Engineer: What is the target, and where does the binder sit?

Analyst: It is a HEPN domain-containing protein from Gammaproteobacteria, possibly just one domain of it. The site is a largely helical surface with an adjoining stretch of strand and loop.

Engineer: The target sequence is: MALKNDYLQIAKRALKASNDTRKVQEKSAFLAYHAFESAGCALADHDGQGVGPSVSHNQKIQRFQQAAVNHCDSATQLKIATTAVLLHNLRNKLLYPNYDASSGTFSRPENMLTQSQSNSLRNDVKGIADEVEKII

The starting binder, a nanobody numbered sequentially along its chain, is: EVKLVESGGGLVQPGGSLRLSCAASGSSFPILLMGWYRQTPGKQRDLVADIAVNGITIYGDSVKGRFTISRDNTKNTVYLQMNSLKPEDTAVYYCYGKRSPQEEYWGQGTQVTVSS

A model of the two together, with the target as the first chain:
């Protein structure tokens, strides 16, 4: 079984888990991030780019966007780019306390986004993964 | 080169309102993520709010329900409506924008002071 197909299955399982945990919005959103990265590795592998263990998260996302230039229409490319910026900016906020120096307090990850916002992110990632599946 | 220009800061009494604006120039397409951080002297910058080109927003917990971020994609401009202002909101507010995960731009900052 080709590596791209393995990454696509990992993405699909992460999306299932993201949907199953939708009431825990920060974990659901983090699973959507995982699915996004895995779908990206599938497309990057299809494009002939390396995605092995030594490739950083940032490089995987860059290679996803490069592969999308080669294989996706402009609307899908924009959705991938927007989702990449959002999830990169969100990733640590979904995992760790966020310090607010102005108030001297921490905010927990569940307070960084709503269930509706998490659902929107998951739906965008689902649509992206569906497009990747059609291509590979 | 992307440049971010903030406006709308000033002095306001507790319970008052201000609206900040930030216009981006030097990009032929919308900046994918735009938003605001704030900083008090000697402390790190805190996220206030950001908004992606597709309308998804994230707010800092201390401003939820009081602040509203919005953007006009055709003008590459982001707005922050700040209501029910408190002395704790006193800070320099910095506009920021991202064209990619690694490509950040920052404005010069605008002072907001909430005081009697």
């Amino acid at each position: 079984m080709a590596l791209k197909n393995d990454y696509l299955q990992i993405a699909k399982r992460a999306l299932k888990a993201s949907n199953d945990t939708r009431k825990v919005q920060e974990k659901s959103a983090f699973l959507a991030y995982h699915a996004f990265e895995s779908a990206g590795c599938a497309l990057a592998d299809h494009d002939g780019q390396g995605v092995g263990p030594s490739v950083s998260h940032n490089q995987k996302i860059q290679r996803f966007q490069q592969a999308a230039v080669n294989h996706c229409d402009s609307a899908t490319q924009l959705k991938i780019a927007t989702t990449a910026v959002l999830l990169h900016n969100l990733r640590n906020k979904l995992l760790y306390p966020n310090y607010d120096a102005s108030s001297g307090t921490f905010s927990r990850p569940e307070n960084m986004l709503t269930q509706s916002q998490s659902n929107s992110l998951r739906n965008d990632v689902k649509g992206i993964a569906d497009e990747v599946e059609k291509i590979i | 080169e992307v440049k971010l220009v903030e406006s709308g800061g000033g002095l306001v009494q507790p319970g008052g309102s201000l609206r900040l604006s930030c216009a981006a120039s030097g990009s032929s397409f919308p900046i994918l993520l735009m938003g605001w951080y704030r900083q008090t002297p000697g402390k790190q910058r805190d996220l206030v709010a950001d908004i992606a080109v597709n309308g998804i927003t994230i707010y800092g917990d201390s401003v939820k329900g009081r602040f509203t971020i919005s953007r006009d994609n055709t003008k590459n401009t982001v707005y922050l409506q700040m209501n029910s202002l408190k002395p704790e909101d006193t800070a320099v507010y910095y506009c920021y924008g991202k064209r990619s995960p690694q490509e950040e731009y920052w404005g010069q900052g605008t002072q907001v002071t909430v005081s009697s």

How does it engage?

Analyst: All structures and binding effects here are computed, so they are plausible estimates rather than measurements. The binder's CDR loops cover target Thr82, Val85, Leu86 and Asn89, while its framework meets the target around Asp100.

Engineer: What does serine in place of Thr57, in CDR2, do?

Analyst: The calculation favors it, and it becomes the baseline. Threonine hydrogen-bonds to target Gln117 through both backbone and side chain, whereas serine keeps only the backbone bond. The contacts don't explain the gain.

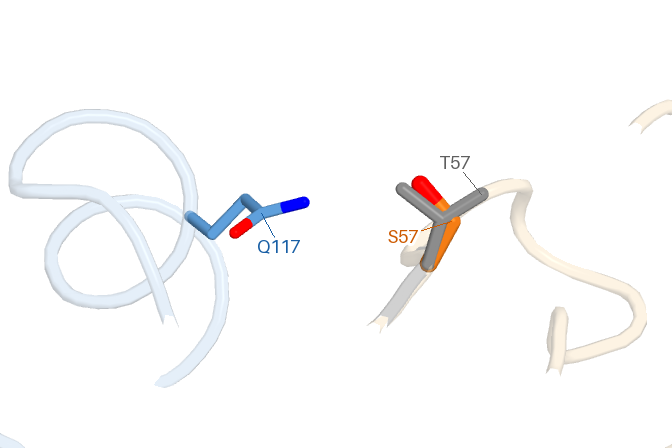
Serine in place of Thr57 beside target Gln117, with the old side chain gray, the new one orange and target residues blue. Dashes in these pictures mark polar contacts in a single prediction; the text follows the consensus of the predictions, so the two can differ.

Engineer: And isoleucine in place of Pro101, in CDR3?

Analyst: That design is expected to be a stronger binder and is carried forward. Proline rests against target Ala84, Val85 and His88. Isoleucine keeps these and reaches target Asn58 and Ile61, probably because its longer hydrophobic side chain covers more of the patch. Elsewhere, binder Leu47 meets target Lys93, and binder Ile56 meets target Ser120.

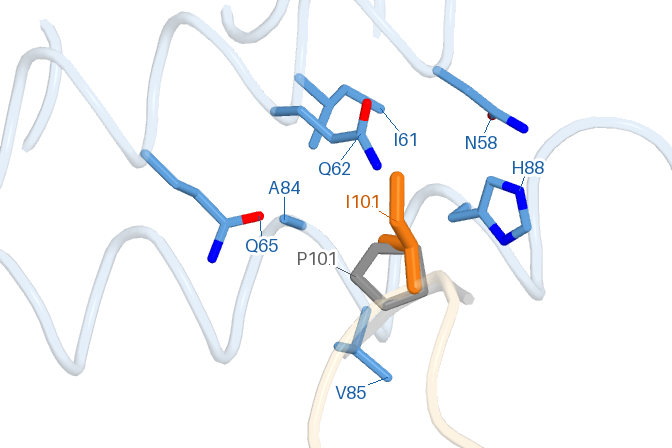
Isoleucine in place of Pro101, with target Asn58, Ile61, Ala84, Val85 and His88.

Engineer: How about leucine in place of Asn54, in CDR2?

Analyst: It is strongly disfavored by the calculation, so asparagine stays. In the baseline, asparagine lies against target Thr82 and hydrogen-bonds to target Asp124. Leucine keeps only the packing, and binder Ile56 loses target Ser120. A hydrocarbon side chain may sit poorly near that carboxylate.

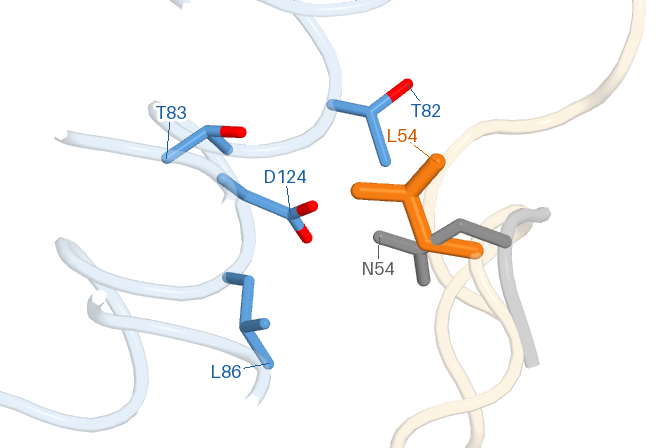
Leucine in place of Asn54, with target Thr82 and Asp124.

Engineer: What about phenylalanine in place of Asn54, with threonine in place of Tyr96 in CDR3?

Analyst: A weaker binder is expected, and neither edit is kept. Phenylalanine spreads over target Leu78, Lys79 and Thr82 but gives up the bond to Asp124. Threonine loses the tyrosine's hydrogen bond to target Asn89. Either edit could be responsible.

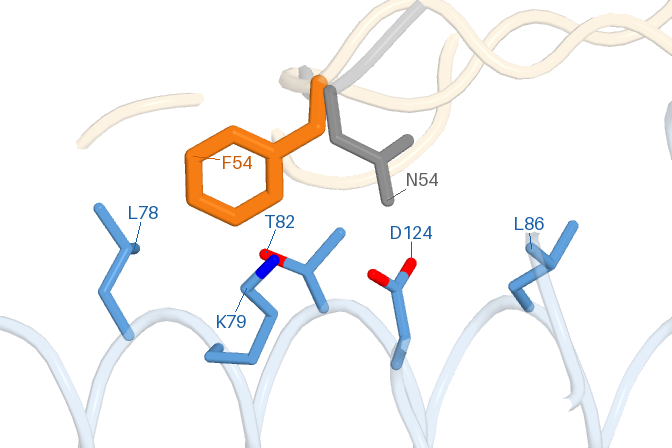
Phenylalanine in place of Asn54, with target Leu78, Lys79, Thr82 and Asp124.

Engineer: And serine in place of Asn54?

Analyst: The calculation sees little difference, so the baseline stands. Serine only grazes target Thr82 and Asp124, which suggests that asparagine's hydrogen bond is dispensable if the replacement is small and polar.

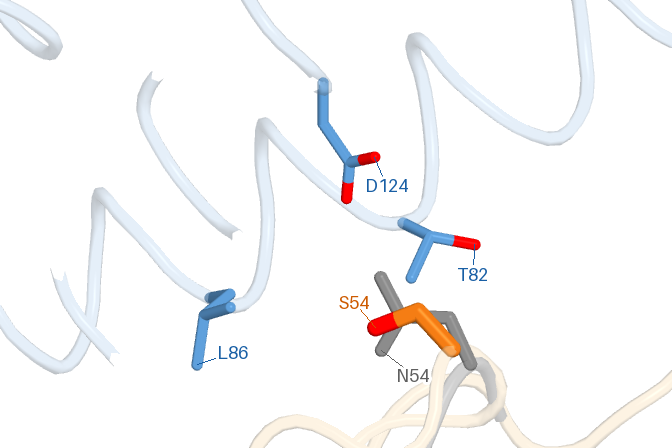
Serine in place of Asn54, with target Thr82 and Asp124.

Engineer: What happens with tryptophan in place of Leu32, in CDR1, plus glutamine in place of Ile101?

Analyst: This design is expected to be a much weaker binder and is dropped. Leu32 lies on target Ala81 and Val85, and Ile101 also covers Val85. The edited binder has no reliable predicted placement, so its contacts are unknown. Extra bulk or added polarity could each disturb this hydrophobic area.

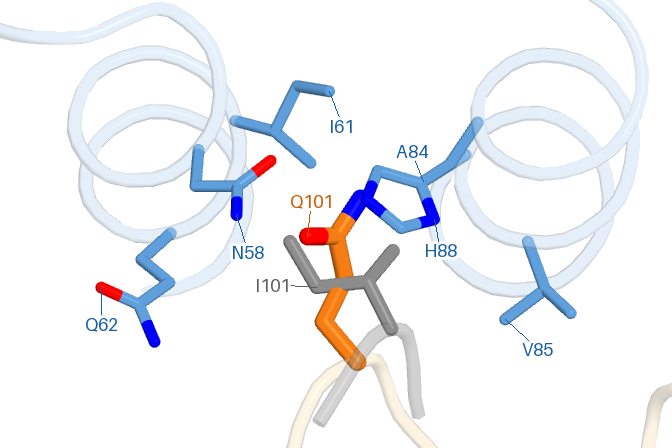
Glutamine in place of Ile101, laid onto the earlier design's pose, with target Ile61, Ala84, Val85 and His88.

Engineer: How does histidine in place of Tyr59, in CDR2, fare?

Analyst: Predicted binding is about the same, and tyrosine stays. Both rings merely brush target Met112, so there seems little to gain or lose.

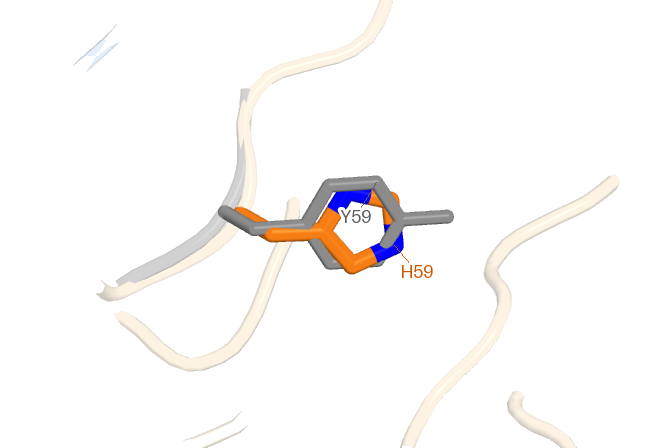
Histidine in place of Tyr59, with no target residue close enough to be drawn.

Engineer: And lysine in place of Ser57?

Analyst: It is neither favored nor disfavored by the calculation, so serine remains. Both hydrogen-bond to target Gln117 through the backbone, and the added charge finds no partner.

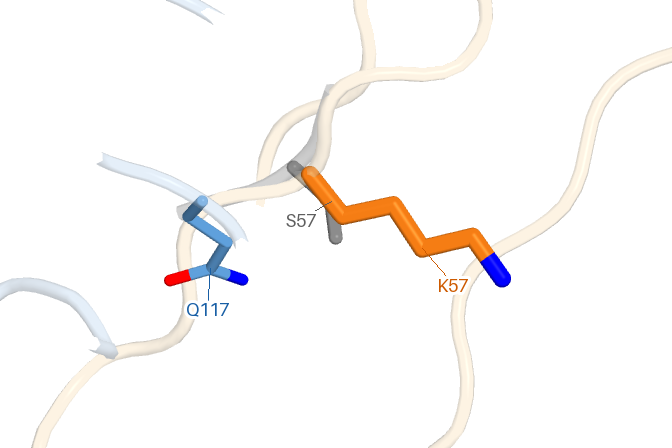
Lysine in place of Ser57, with target Gln117.

Engineer: What of glutamate in place of Leu33, in CDR1, with phenylalanine in place of Tyr96?

Analyst: The calculation heavily disfavors the pair, and both are discarded. Leucine packs against target Val85 and Asn89; glutamate still touches Val85 and hydrogen-bonds to Asn89. Phenylalanine lacks the hydroxyl for tyrosine's bond to Asn89. The binder also loses contacts with target Leu86, Lys93 and Asp124. A charge beside Val85 may be costly, but the edits can't be separated.

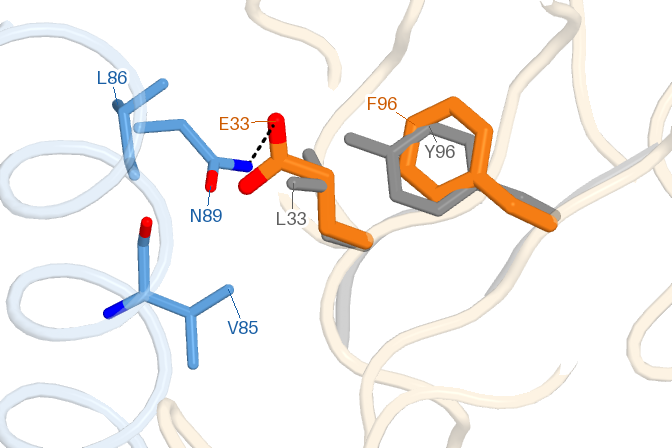
Glutamate in place of Leu33 and phenylalanine in place of Tyr96, with target Val85, Leu86 and Asn89.

Engineer: How about threonine in place of Ile101?

Analyst: Expect a weaker binder, so isoleucine is retained. Threonine covers target Ala84, Val85 and His88 but falls short of Asn58 and Ile61, as proline does. That supports the idea that hydrophobic reach matters here.

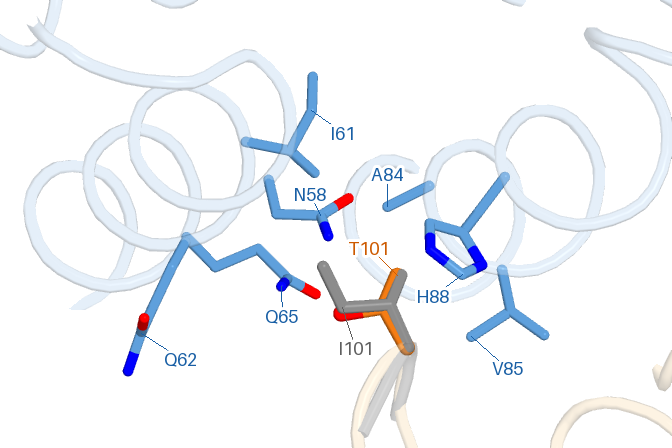
Threonine in place of Ile101, with target Asn58, Ile61, Ala84, Val85 and His88.

Engineer: And phenylalanine in place of Tyr59?

Analyst: The calculation is essentially indifferent, and the baseline holds. Either ring only skims target Met112, so the hydroxyl appears unimportant. Binder Leu47 loses target Lys93 without evident cost.

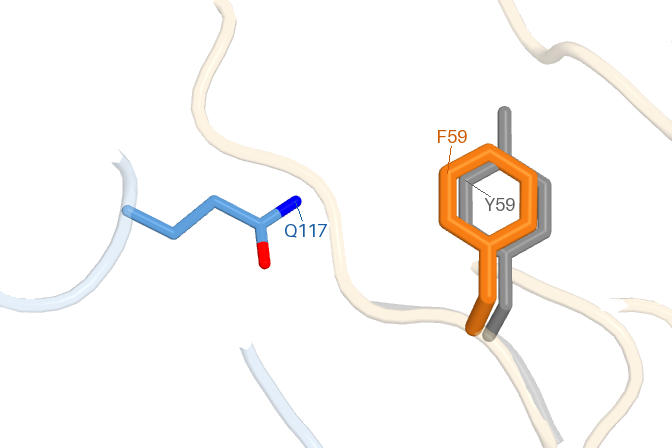
Phenylalanine in place of Tyr59, with target Gln117.

Engineer: What does glutamine in place of Asn54 do?

Analyst: It is disfavored by the calculation and left out. The longer amide loses the hydrogen bond to target Asp124 and hardly meets it, Thr82 or Thr83. Binder Asp50 gains a bond to target Asn89, while binder Lys98 loses one. Since serine is tolerated, size seems to matter alongside polarity.

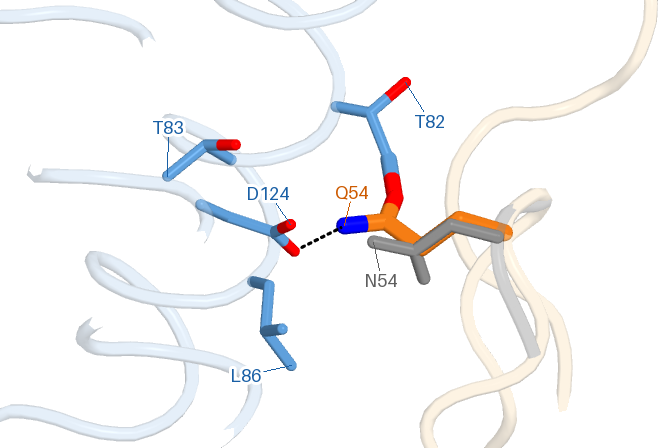
Glutamine in place of Asn54, with target Thr82, Thr83 and Asp124.

Engineer: And lysine in place of Gln102, in CDR3?

Analyst: Expected binding hardly moves, so glutamine stays. It packs against and hydrogen-bonds to target Gln62, which lysine scarcely reaches. That contact apparently contributes little.

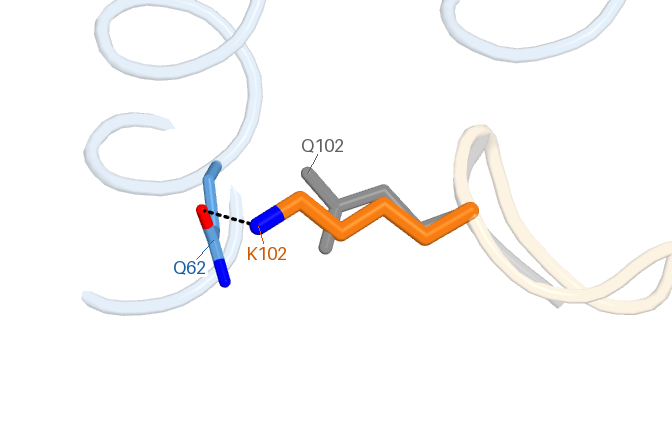
Lysine in place of Gln102, with target Gln62.

Engineer: What about threonine in place of Ser28, in CDR1, with leucine in place of Val53, in CDR2?

Analyst: Together they are favored by the calculation and form the new baseline. Neither residue at 28 makes lasting target contact. Valine lies on target Thr82, whereas leucine reaches target Leu78, and binder Leu32 picks up Thr82. Binder Asp50 gains a bond to target Asn89 as binder Lys98 loses one, and contacts with target Lys93 and Ser120 lapse. The leucine pairing is a plausible cause, but neither edit is tested alone.

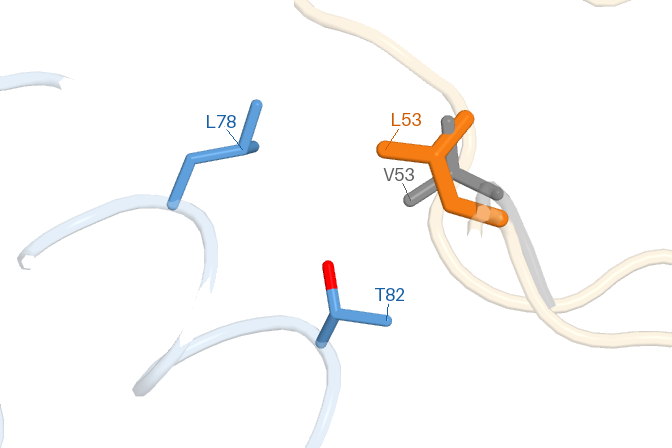
Leucine in place of Val53, with target Leu78 and Thr82.

Engineer: How does glutamate in place of Gln102 do?

Analyst: It is expected to bind about as well and isn't adopted. In this baseline glutamine simply rests on target Gln62. Glutamate hydrogen-bonds to it, perhaps only replacing bonds to water.

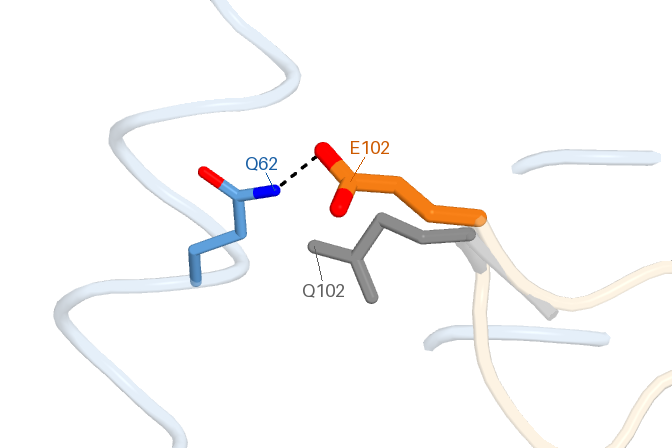
Glutamate in place of Gln102, with target Gln62.

Engineer: And tryptophan in place of Ser100, in CDR3?

Analyst: A far weaker binder is expected, so serine is kept. Serine just brushes target Val85. Tryptophan lies against target Leu90, but with the binder in a different pose, which suggests that the original arrangement cannot accommodate the large ring.

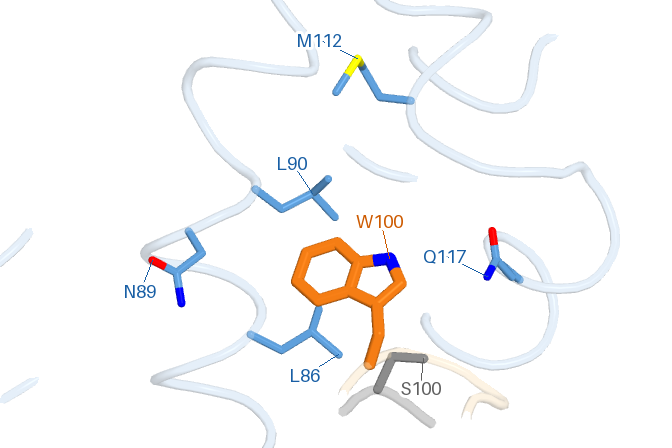
Tryptophan in place of Ser100, with the old binder laid onto the new pose, beside target Leu86, Asn89 and Leu90.

Engineer: Which design comes out best overall?

Analyst: The one carrying Thr28, Leu53, Ser57 and Ile101. It is expected to be a much stronger binder than the start, and its interface is confidently predicted. Its sequence is: EVKLVESGGGLVQPGGSLRLSCAASGSTFPILLMGWYRQTPGKQRDLVADIALNGISIYGDSVKGRFTISRDNTKNTVYLQMNSLKPEDTAVYYCYGKRSIQEEYWGQGTQVTVSS

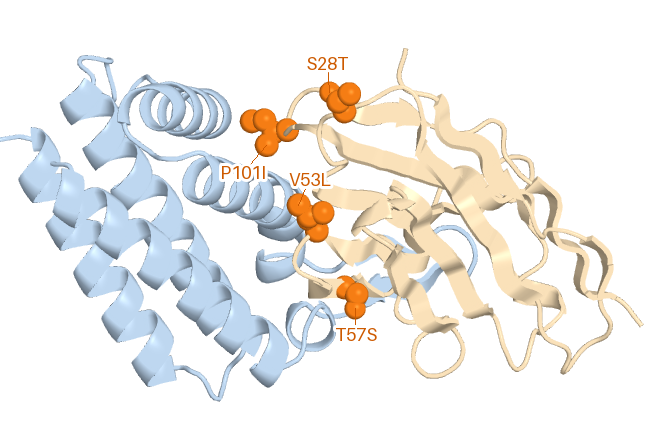
The whole final complex, with the target pale blue, the binder pale orange and side chains that differ from the start as orange spheres.

Engineer: So what does this target want from a binder?

Analyst: The predictions favor aliphatic side chains over its helices. Binder Ile101 covers target Ile61, Ala84, Val85 and His88, with binder Leu32 and Leu33 also on Val85. Binder Leu53 meets target Leu78, while binder Ile56 and Ile58, never varied, cover target Leu86, Leu121, Leu90 and Met112.

Among polar contacts, the predictions favor a small polar residue at binder position 54, near target Asp124. Position 57 holds target Gln117 through its backbone, with serine or lysine preferred to threonine. Positions 59 and 102 tolerate the replacements tried.

They argue against leucine or glutamine at 54, a shorter side chain at 101 and tryptophan at 100. Bulk at 32, charge at 33 and loss of Tyr96 are also suspect, though each appears only alongside another edit.